The antibody Fv studied here covers one edge of an HMA domain-containing protein. This surface comprises an exposed β-strand, the acidic loop that follows it, parts of the neighbouring strands, and a cysteine-bearing loop leading into a helix.

Target sequence: MTKKLTFKTNIKCNGCIATVTPFFQKNESIKKWSVDLESPDRVLTVELEGGKASEVENLIKEAGYVSEPIG

Starting design: VH: QVQLVQSGAEVKKPGSSVKVSCKASGYTFKDSSISWVRQAPGQGLEYLGIISPRVDSTNYNEKFKGRVTITADKSTSTAYMELSSLRSEDTAVYYCARGFLVTADDDESSNVWGQGTMVTVSS VL: DVVMTQSPLSLPVTLGQPASISCRSSQSLVHSNGFTFLYWFQQRPGQSPRRLIYELSNRDSGVPDRFSGSGSGTDFTLKISRVEAEDVGVYYCMQFLDADRTFGQGTKLEIK

Structure prediction before any mutation:
């Protein structure tokens, strides 16, 4: 079953996306993701199959950014 | 396929309010912000504010803070911009625009604007 | 408040010739992360605006490579290497360093 999770982040720019991309690409549970660079909270949306929100938070942290799950 | 369709032109009197709608289709509405920009006749672009529909967070241009309210109705996939205490200098075309959405798969739908809504303020 | 100043405000150009539009900001647009938050928009006659360049020099999807952005922390340039009839319109620079966004006055590009 695919879950859609949403996070506040500090990912501000398109160049910042390049840093995050390799971390997400290595995770088989992440099927799709997007970041709204204009959103006040830099909202990240992730579609997971079989994973947990904490795994996404860990990947973001490993990439050098901050995330907070939201609703 | 991705579209933003705005409400029709309005003629308003000074001191009144206007509420412009922006209906989104072709994408998941709450995943992307909607910003508002206006353009007075023969003039340049001016940012009003933005809403992130998933969390209802907003940011407003300080020039308009107190007069502008931006909202979203997730059930109808529609964003709204309300400008109060209208003056003649608020006569402009008002645009909504989808946020800059970036994905690994190069989503080209991120550069989407509404068609604009003419608001005329005259006595 | 970050003020964006464009020059020239009107730019008549012969088809096939280059065009250059300048934009100056009242403060640096370089973020602490090293990226420059300067954007260019095009508005063709009777149309909604369209983003051309994001983060100083990156062309948006579908923007021809004859458009290029460059600059330093406060002085920026949009260049069109060879102007085509479809390039007629008004060009705006915009800063988006923090939460606020401010546009330049616009430069009207015309074919003479």
């Amino acid at each position: 079953m695919t879950k859609k999770l949403t996070f506040k982040t500090n990912i501000k720019c398109n160049g910042c996306i390049a840093t995050v991309t390799p971390f997400f690409q290595k995770n088989e549970s992440i099927k799709k993701w997007s970041v709204d660079l204009e959103s006040p909270d830099r909202v990240l949306t992730v579609e997971l199959e079989g994973g947990k929100a904490s795994e996404v938070e860990n990947l973001i942290k490993e990439a050098g950014y901050v995330s907070e799950p939201i609703g | 396929q991705v579209q933003l369709v705005q409400s029709g032109a309005e003629v308003k009197k000074p001191g009144s309010s206007v509420k412009v709608s922006c209906k989104a289709s072709g994408y998941t509405f709450k995943d992307s912000s909607i910003s508002w920009v206006r353009q007075a006749p023969g003039q340049g672009l001016e940012y009003l504010g933005i809403i992130s529909p998933r969390v209802d967070s907003t940011n407003y241009n300080e020039k308009f803070k107190g007069r502008v309210t931006i909202t979203a109705d997730k059930s109808t996939s529609t964003a709204y911009m309300e400008l109060s205490s209208l003056r003649s200098e608020d006569t402009a075309v008002y645009y909504c625009a989808r946020g800059f959405l970036v994905t690994a798969d190069d989503d080209e739908s991120s550069n989407v604007w509404g068609q604009g809504t003419m608001v005329t303020v005259s006595s | 408040d970050v003020v964006m100043t464009q020059s020239p405000l009107s730019l008549p150009v012969t088809l096939g010739q280059p065009a250059s539009i300048s934009c100056r900001s009242s403060q640096s647009l370089v973020h602490s992360n090293g990226f420059t938050f300067l954007y260019w928009f095009q508005q063709r006659p009777g149309q909604s605006p369209r983003r051309l360049i994001y983060e100083l020099s990156n062309r948006d999807s579908g923007v021809p490579d004859r458009f290029s952005g460059s600059g330093s922390g406060t002085d920026f340039t949009l260049k069109i290497s060879r102007v085509e009839a479809e390039d007629v319109g008004v060009y705006y620079c915009m800063q988006f360093l923090d939460a606020d966004r401010t546009f330049g006055q616009g430069t009207k590009l015309e074919i003479k």

All structures and changes in binding come from computation, not from laboratory measurement. Binder residues are marked HC (heavy chain) or LC (light chain) and numbered sequentially along each chain; unmarked residues belong to the target. Each variant is built on, and compared with, the best design so far, called the baseline.

## Variant 1: HC 104

Carrying serine in place of HC Ala104, the complex is predicted to be more stable. The alanine, in CDR-H3, simply rests against Trp33 in the exposed strand. Serine keeps that contact and hydrogen-bonds to the Trp33 backbone through both its hydroxyl and its main chain, which probably helps fasten loop to strand. The swap is kept.

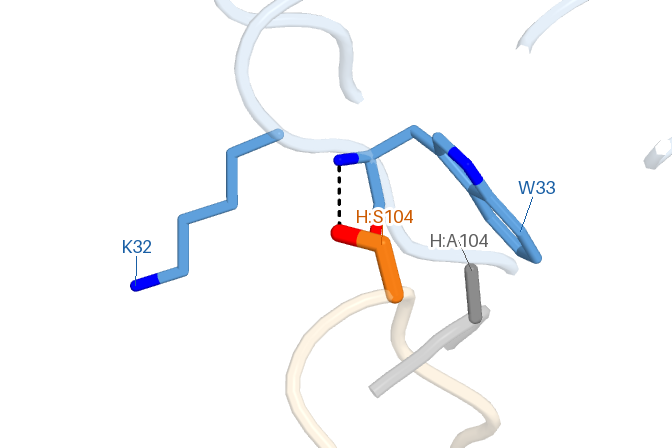
Serine (orange) in place of HC Ala104 (gray), beside target Lys32 and Trp33 (blue). In every panel, a dashed line is a polar contact in that particular model; only those that persist from model to model count as bonds in the text.

## Variant 2: HC 31 and 104

With tyrosine in place of HC Asp31 and alanine in place of HC Ser104, predicted binding weakens sharply. CDR-H1 trades a salt bridge to Lys4 for packing against Thr45, while alanine keeps the main-chain bond to Trp33 but lacks the hydroxyl. Either lost polar contact could contribute, and both swaps are dropped.

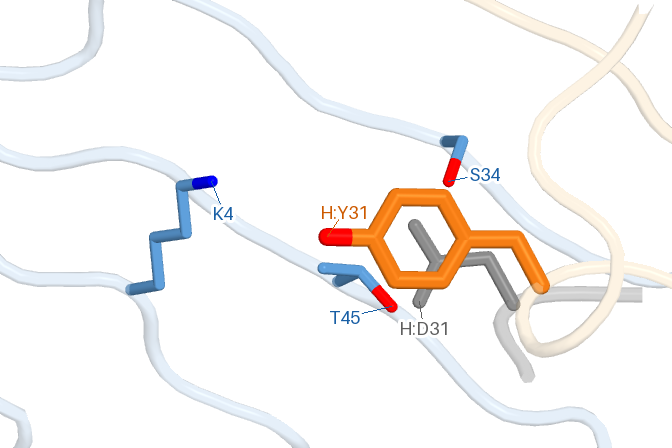
Tyrosine in place of HC Asp31, with target Lys4, Ser34 and Thr45.

## Variant 3: HC 103

In the presence of glycine in place of HC Thr103, modelled binding is enhanced. Threonine lies against Ser34, whereas glycine only grazes Trp33 and Ser34, so contacts do not explain the gain. A freer backbone may let CDR-H3 settle along the strand. Glycine joins the baseline.

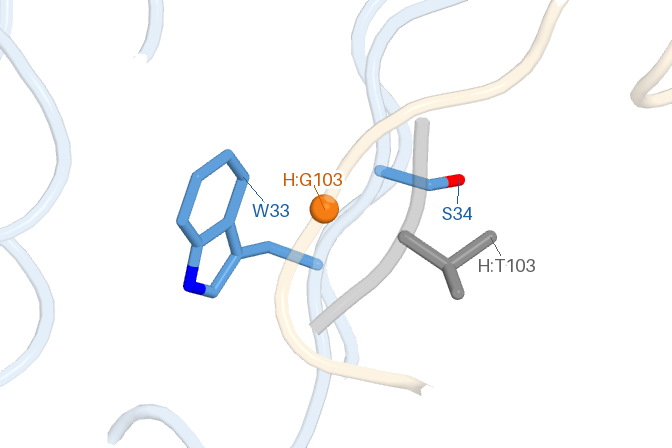
Glycine in place of HC Thr103, with target Trp33 and Ser34.

## Variant 4: HC 57

Introducing threonine in place of HC Ser57 gives no real shift in predicted binding. Both hydrogen-bond from CDR-H2 to Asp41, and threonine's added packing there brings no evident benefit. Serine stays.

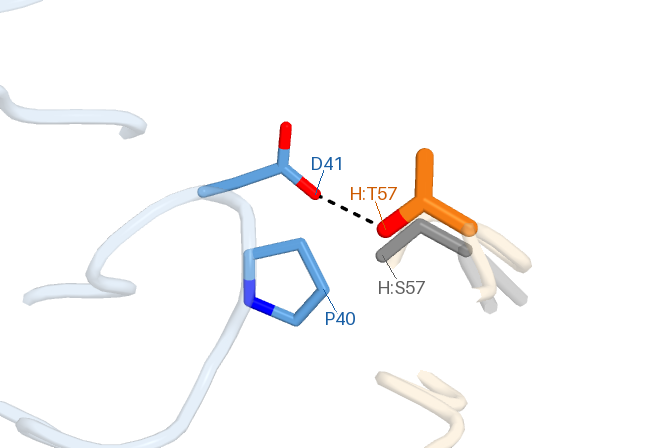
Threonine in place of HC Ser57, with target Pro40 and Asp41.

## Variant 5: HC 54

For tyrosine in place of HC Arg54, the computed change in binding is negligible. This CDR-H2 arginine touches Thr6 but sits near Lys4, another positive charge. Tyrosine removes that pairing and contacts both Thr6 and Ile70, so the repulsion seems to cost little. The baseline stands.

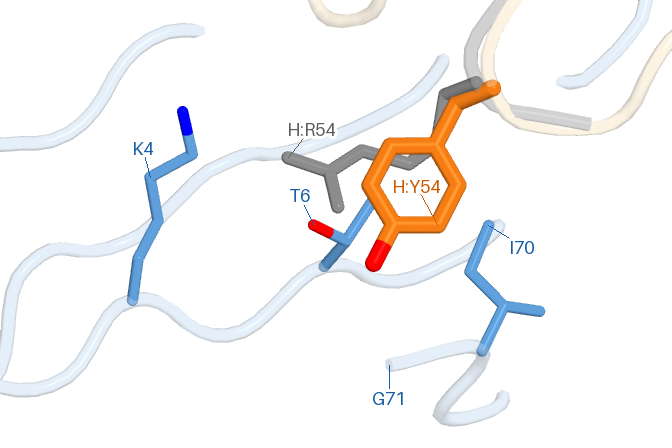
Tyrosine in place of HC Arg54, with target Lys4, Thr6 and Ile70.

## Variant 6: HC 102 and LC 96

Following the introduction of tryptophan in place of HC Val102 and arginine in place of LC Phe96, predicted binding is severely impaired. Valine nestles against Asn14, Ile17 and Leu37; tryptophan, perhaps too large, retains only the main-chain bond to Val35. In CDR-L3, arginine exchanges packing against Glu38 for a bond to the Leu37 backbone and brings its charge close to Arg42. The blame cannot be divided, and neither swap is kept.

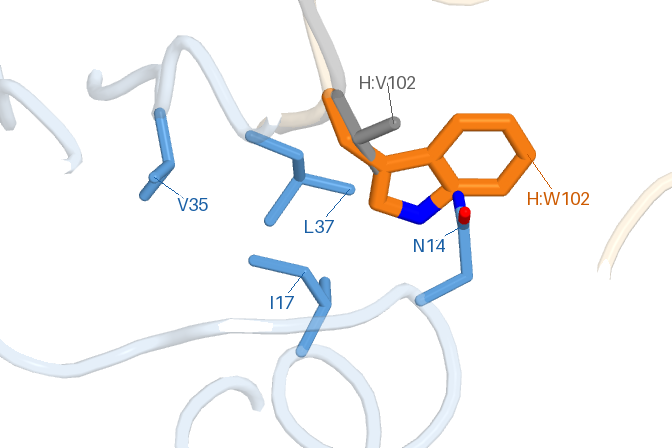
Tryptophan in place of HC Val102, with target Asn14, Ile17, Val35 and Leu37.

## Variant 7: HC 54

Carrying histidine in place of HC Arg54, the modelled complex appears about as stable as the baseline. Histidine avoids the charge pairing with Lys4, hydrogen-bonds to Thr6 and reaches Ile70. Extra contacts on this patch again seem to count for little, and arginine remains.

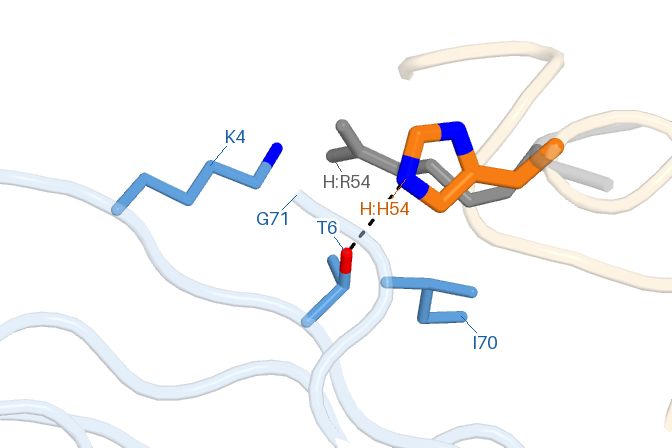
Histidine in place of HC Arg54, with target Lys4, Thr6 and Ile70.

## Variant 8: HC 54 and 104

With alanine in place of both HC Arg54 and HC Ser104, predicted binding holds steady. HC Ala54 touches Val43 instead of Thr6. The hydroxyl bond to Trp33 disappears, as does a salt bridge from HC Asp105 to Lys32. The swaps may offset each other, or serine may matter less beside HC Gly103. The baseline is unchanged.

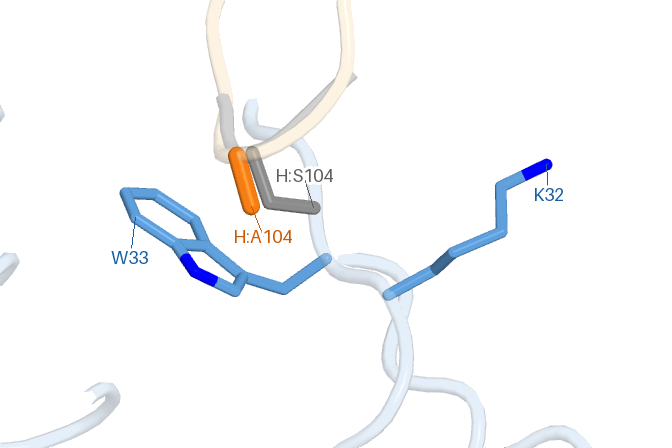
Alanine in place of HC Ser104, with target Lys32 and Trp33.

## Variant 9: HC 32 and LC 101

In the presence of glycine in place of both HC Ser32 and LC Arg101, expected binding is greatly diminished. The serine only brushes Asp36, but the CDR-L3 arginine forms a salt bridge with Glu38. Losing that bridge is a plausible cause, although glycine could also loosen either loop. No reliable bound structure emerges, and the variant is set aside.

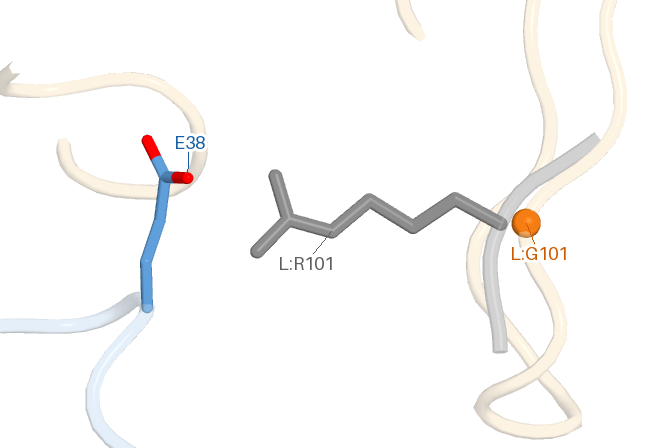
Glycine in place of LC Arg101, overlaid on the baseline pose beside target Glu38.

## Variant 10: HC 33

Introducing tyrosine in place of HC Ser33 brings a steep decline in predicted binding. This CDR-H1 serine bonds to Asp36 through both backbone and side chain, and fits against Ser39. The variant cannot be placed with confidence, but a large ring probably crowds the acidic loop. Serine is retained.

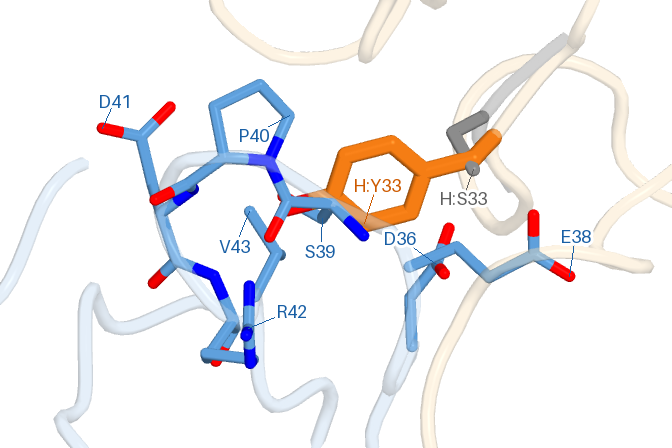
Tyrosine in place of HC Ser33, overlaid on the baseline pose beside target Asp36 and Glu38 through Val43.

## Variant 11: LC 55

For phenylalanine in place of LC Glu55, the computed change in binding is a decrease. Both lie against Cys13 and Asn14, and the ring also reaches Leu37, but it cannot make glutamate's hydrogen bond from CDR-L2 to the Asn14 backbone. Contacts with Lys12 and a bond to Glu38 vanish elsewhere. A carboxylate likely suits the exposed amides at the start of this helix, and glutamate stays.

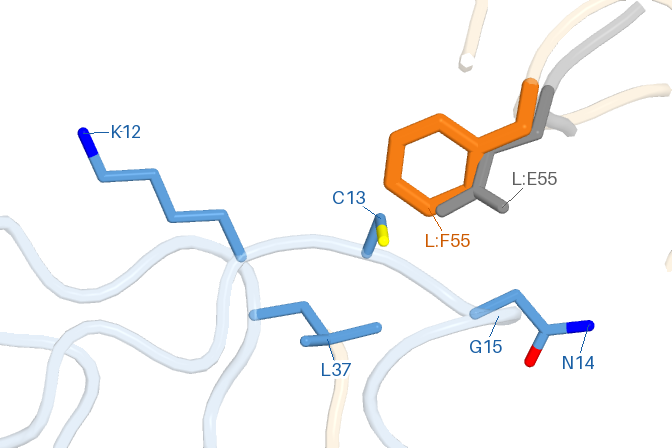
Phenylalanine in place of LC Glu55, with target Lys12 through Gly15 and Leu37.

## Variant 12: HC 54, HC 100 and LC 31

Following three swaps, serine in place of HC Arg54, histidine in place of HC Phe100 and aspartate in place of LC His31, the complex shows improved predicted binding. HC Ser54 removes the charge near Lys4 and makes little contact. HC His100 gives up packing against Leu37 but keeps the main-chain bond to it and the contact with Glu38, adding a backbone bond to Asp36.

In CDR-L1, aspartate turns simple packing against Lys12 into a salt bridge, although two other LC contacts with that lysine are lost. Better charge matching may explain the gain, but no swap is isolated. All three are carried forward.

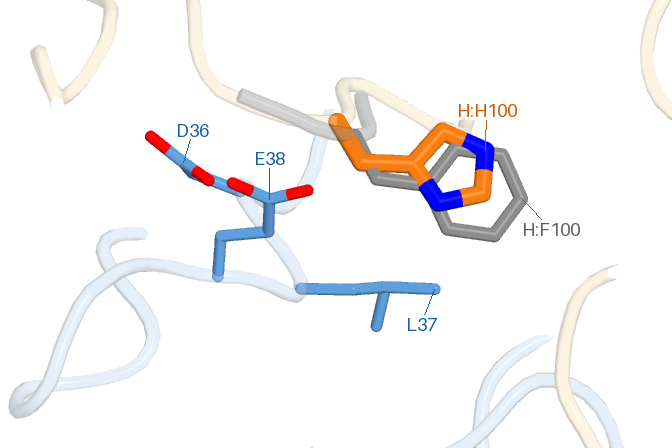
Histidine in place of HC Phe100, with target Asp36, Leu37 and Glu38.

## Variant 13: HC 52

Carrying arginine in place of HC Ser52, the complex is predicted to be less stable. A hydrogen bond to Ser39 gives way to packing against Ser39 and Pro40, while nearby HC Ile50 and HC Val55 lose contacts. The long side chain may push CDR-H2 off the acidic loop, and it is not kept.

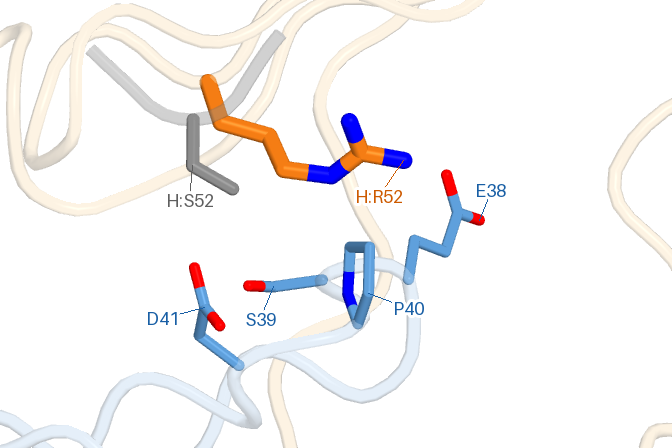
Arginine in place of HC Ser52, with target Glu38 through Asp41.

## Variant 14: HC 100 and LC 35

With arginine in place of HC His100 and serine in place of LC Phe35, modelled binding improves. Arginine loses the backbone bond to Asp36 but reaches Asn14 with a new hydrogen bond, preserving the Leu37 and Glu38 contacts. Its charge may also suit the acidic loop. In CDR-L1, serine still touches Cys13 but no longer Gly15. The gain belongs to the pair, and both enter the baseline.

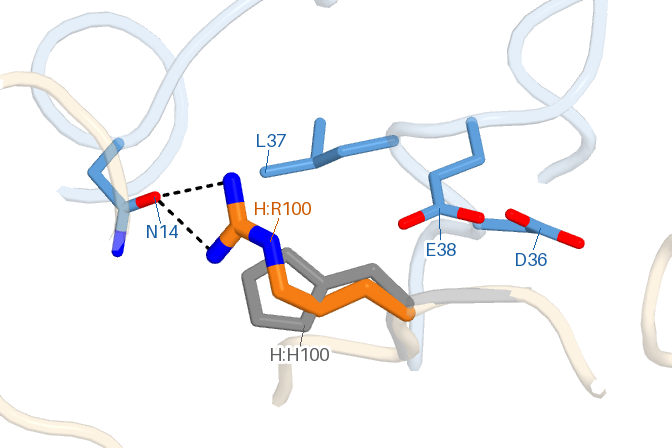
Arginine in place of HC His100, with target Asn14 and Asp36 through Glu38.

## Variant 15: HC 57, 100 and 104

In the presence of arginine in place of HC Ser57, glycine in place of HC Arg100 and lysine in place of HC Ser104, predicted binding is much diminished. HC Arg57 forms a salt bridge with Asp41 but approaches the like-charged Lys8. HC Gly100 lets go of Asn14, Leu37 and Glu38, and HC Lys104 lacks the hydroxyl bond to Trp33. A looser CDR-H3 grip is one likely cause. None of the swaps is kept.

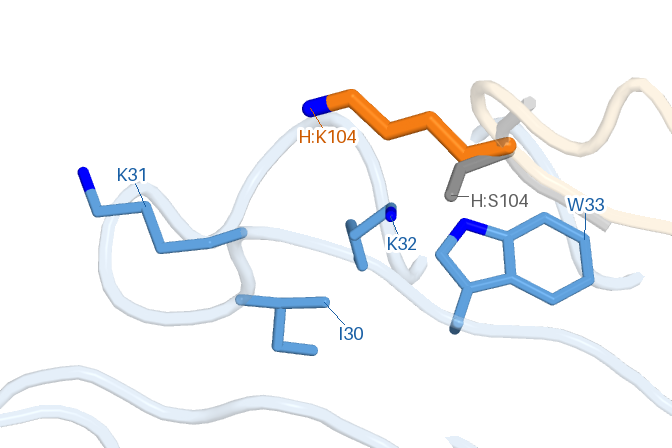
Lysine in place of HC Ser104, with target Ile30 through Trp33.

## Variant 16: HC 102, LC 55 and LC 101

Introducing tyrosine in place of HC Val102, tryptophan in place of LC Glu55 and tyrosine in place of LC Arg101 lowers expected binding. HC Tyr102 preserves valine's contacts, so a ring can fit there. However, LC Trp55 loses the Asn14 backbone bond, LC Tyr101 replaces the Glu38 salt bridge with a bond to that residue's backbone, and HC Arg100 loses its contacts. Added packing apparently fails to repay these losses, and the baseline stands.

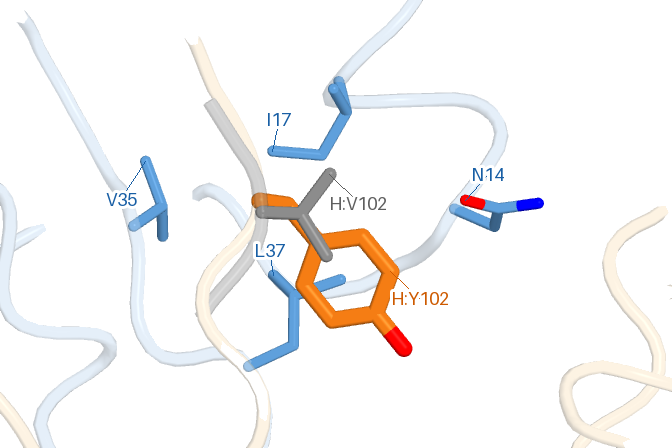
Tyrosine in place of HC Val102, with target Asn14, Ile17, Val35 and Leu37.

## Variant 17: HC 57

For glycine in place of HC Ser57, the predicted change in binding is essentially nil. The hydrogen bond to Asp41 is gone, which suggests it is worth little, perhaps because water can replace it. Serine remains in the baseline.

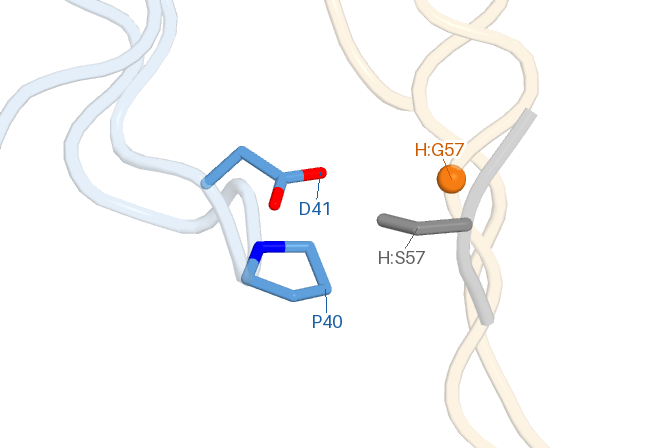
Glycine in place of HC Ser57, with target Pro40 and Asp41.

## Variant 18: HC 33, 104 and 105

Following the introduction of glycine in place of HC Ser33, phenylalanine in place of HC Ser104 and glutamate in place of HC Asp105, computed binding is heavily impaired. Glycine loses the side-chain bond to Asp36 and the contact with Ser39. Phenylalanine spreads across Lys31, Lys32 and Trp33 but offers no hydroxyl. Glutamate, despite its matching charge, misses aspartate's salt bridge to Lys32, and the bridge from LC Arg101 to Glu38 also breaks. These polar losses probably add up, and the variant is discarded.

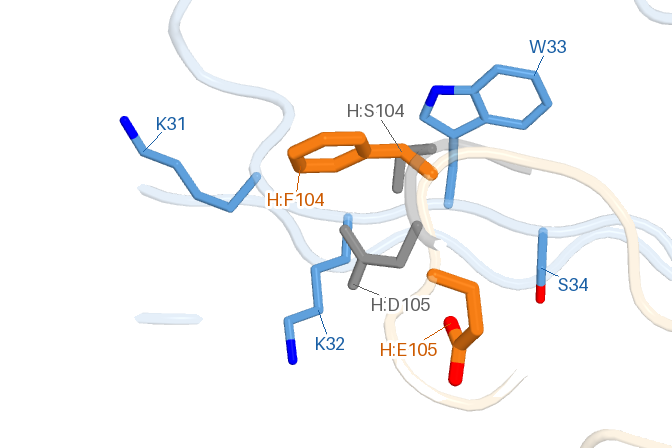
Phenylalanine in place of HC Ser104 and glutamate in place of HC Asp105, with target Lys31 through Ser34.

## What the target wants

The best design is variant 14, predicted to bind far better than the start through a confidently modelled interface. It carries HC Ser54, HC Arg100, HC Gly103, HC Ser104, LC Asp31 and LC Ser35.

Final design: VH: QVQLVQSGAEVKKPGSSVKVSCKASGYTFKDSSISWVRQAPGQGLEYLGIISPSVDSTNYNEKFKGRVTITADKSTSTAYMELSSLRSEDTAVYYCARGRLVGSDDDESSNVWGQGTMVTVSS VL: DVVMTQSPLSLPVTLGQPASISCRSSQSLVDSNGSTFLYWFQQRPGQSPRRLIYELSNRDSGVPDRFSGSGSGTDFTLKISRVEAEDVGVYYCMQFLDADRTFGQGTKLEIK

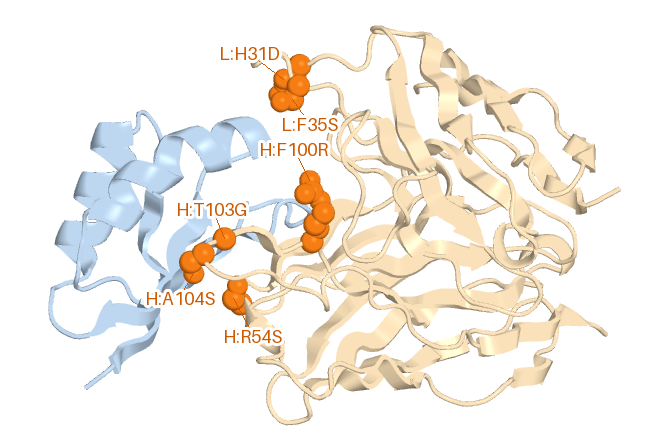
The final complex, with the target pale blue, the binder pale orange and side chains that differ from the start as orange spheres.

Along the exposed strand, the predictions favor a CDR-H3 that pairs its backbone with Leu37, Val35 and Trp33 through HC 100, 102 and 104. A compact hydrophobic HC Val102 covers Ile17 and Leu37, and HC Asp105 meets Lys32. Flexible glycine at HC 103 and hydroxyl-bearing serine at HC 104 each help as single swaps. HC Arg100 and the other retained swaps are supported only in combination, and the LC Asp31 salt bridge is not among the final contacts.

At the acidic loop, the predictions favor small hydrogen-bonding side chains at HC 33 and 52, with LC Arg51 and LC Arg101 facing Glu38. Elsewhere they favor carboxylates, at LC 55 for the Asn14 backbone and probably at HC 31 for Lys4. HC 54 and 57 appear tolerant. The changes to avoid are bulky residues at HC 33 or 52, and swaps that trade these anchoring polar contacts for aromatic packing.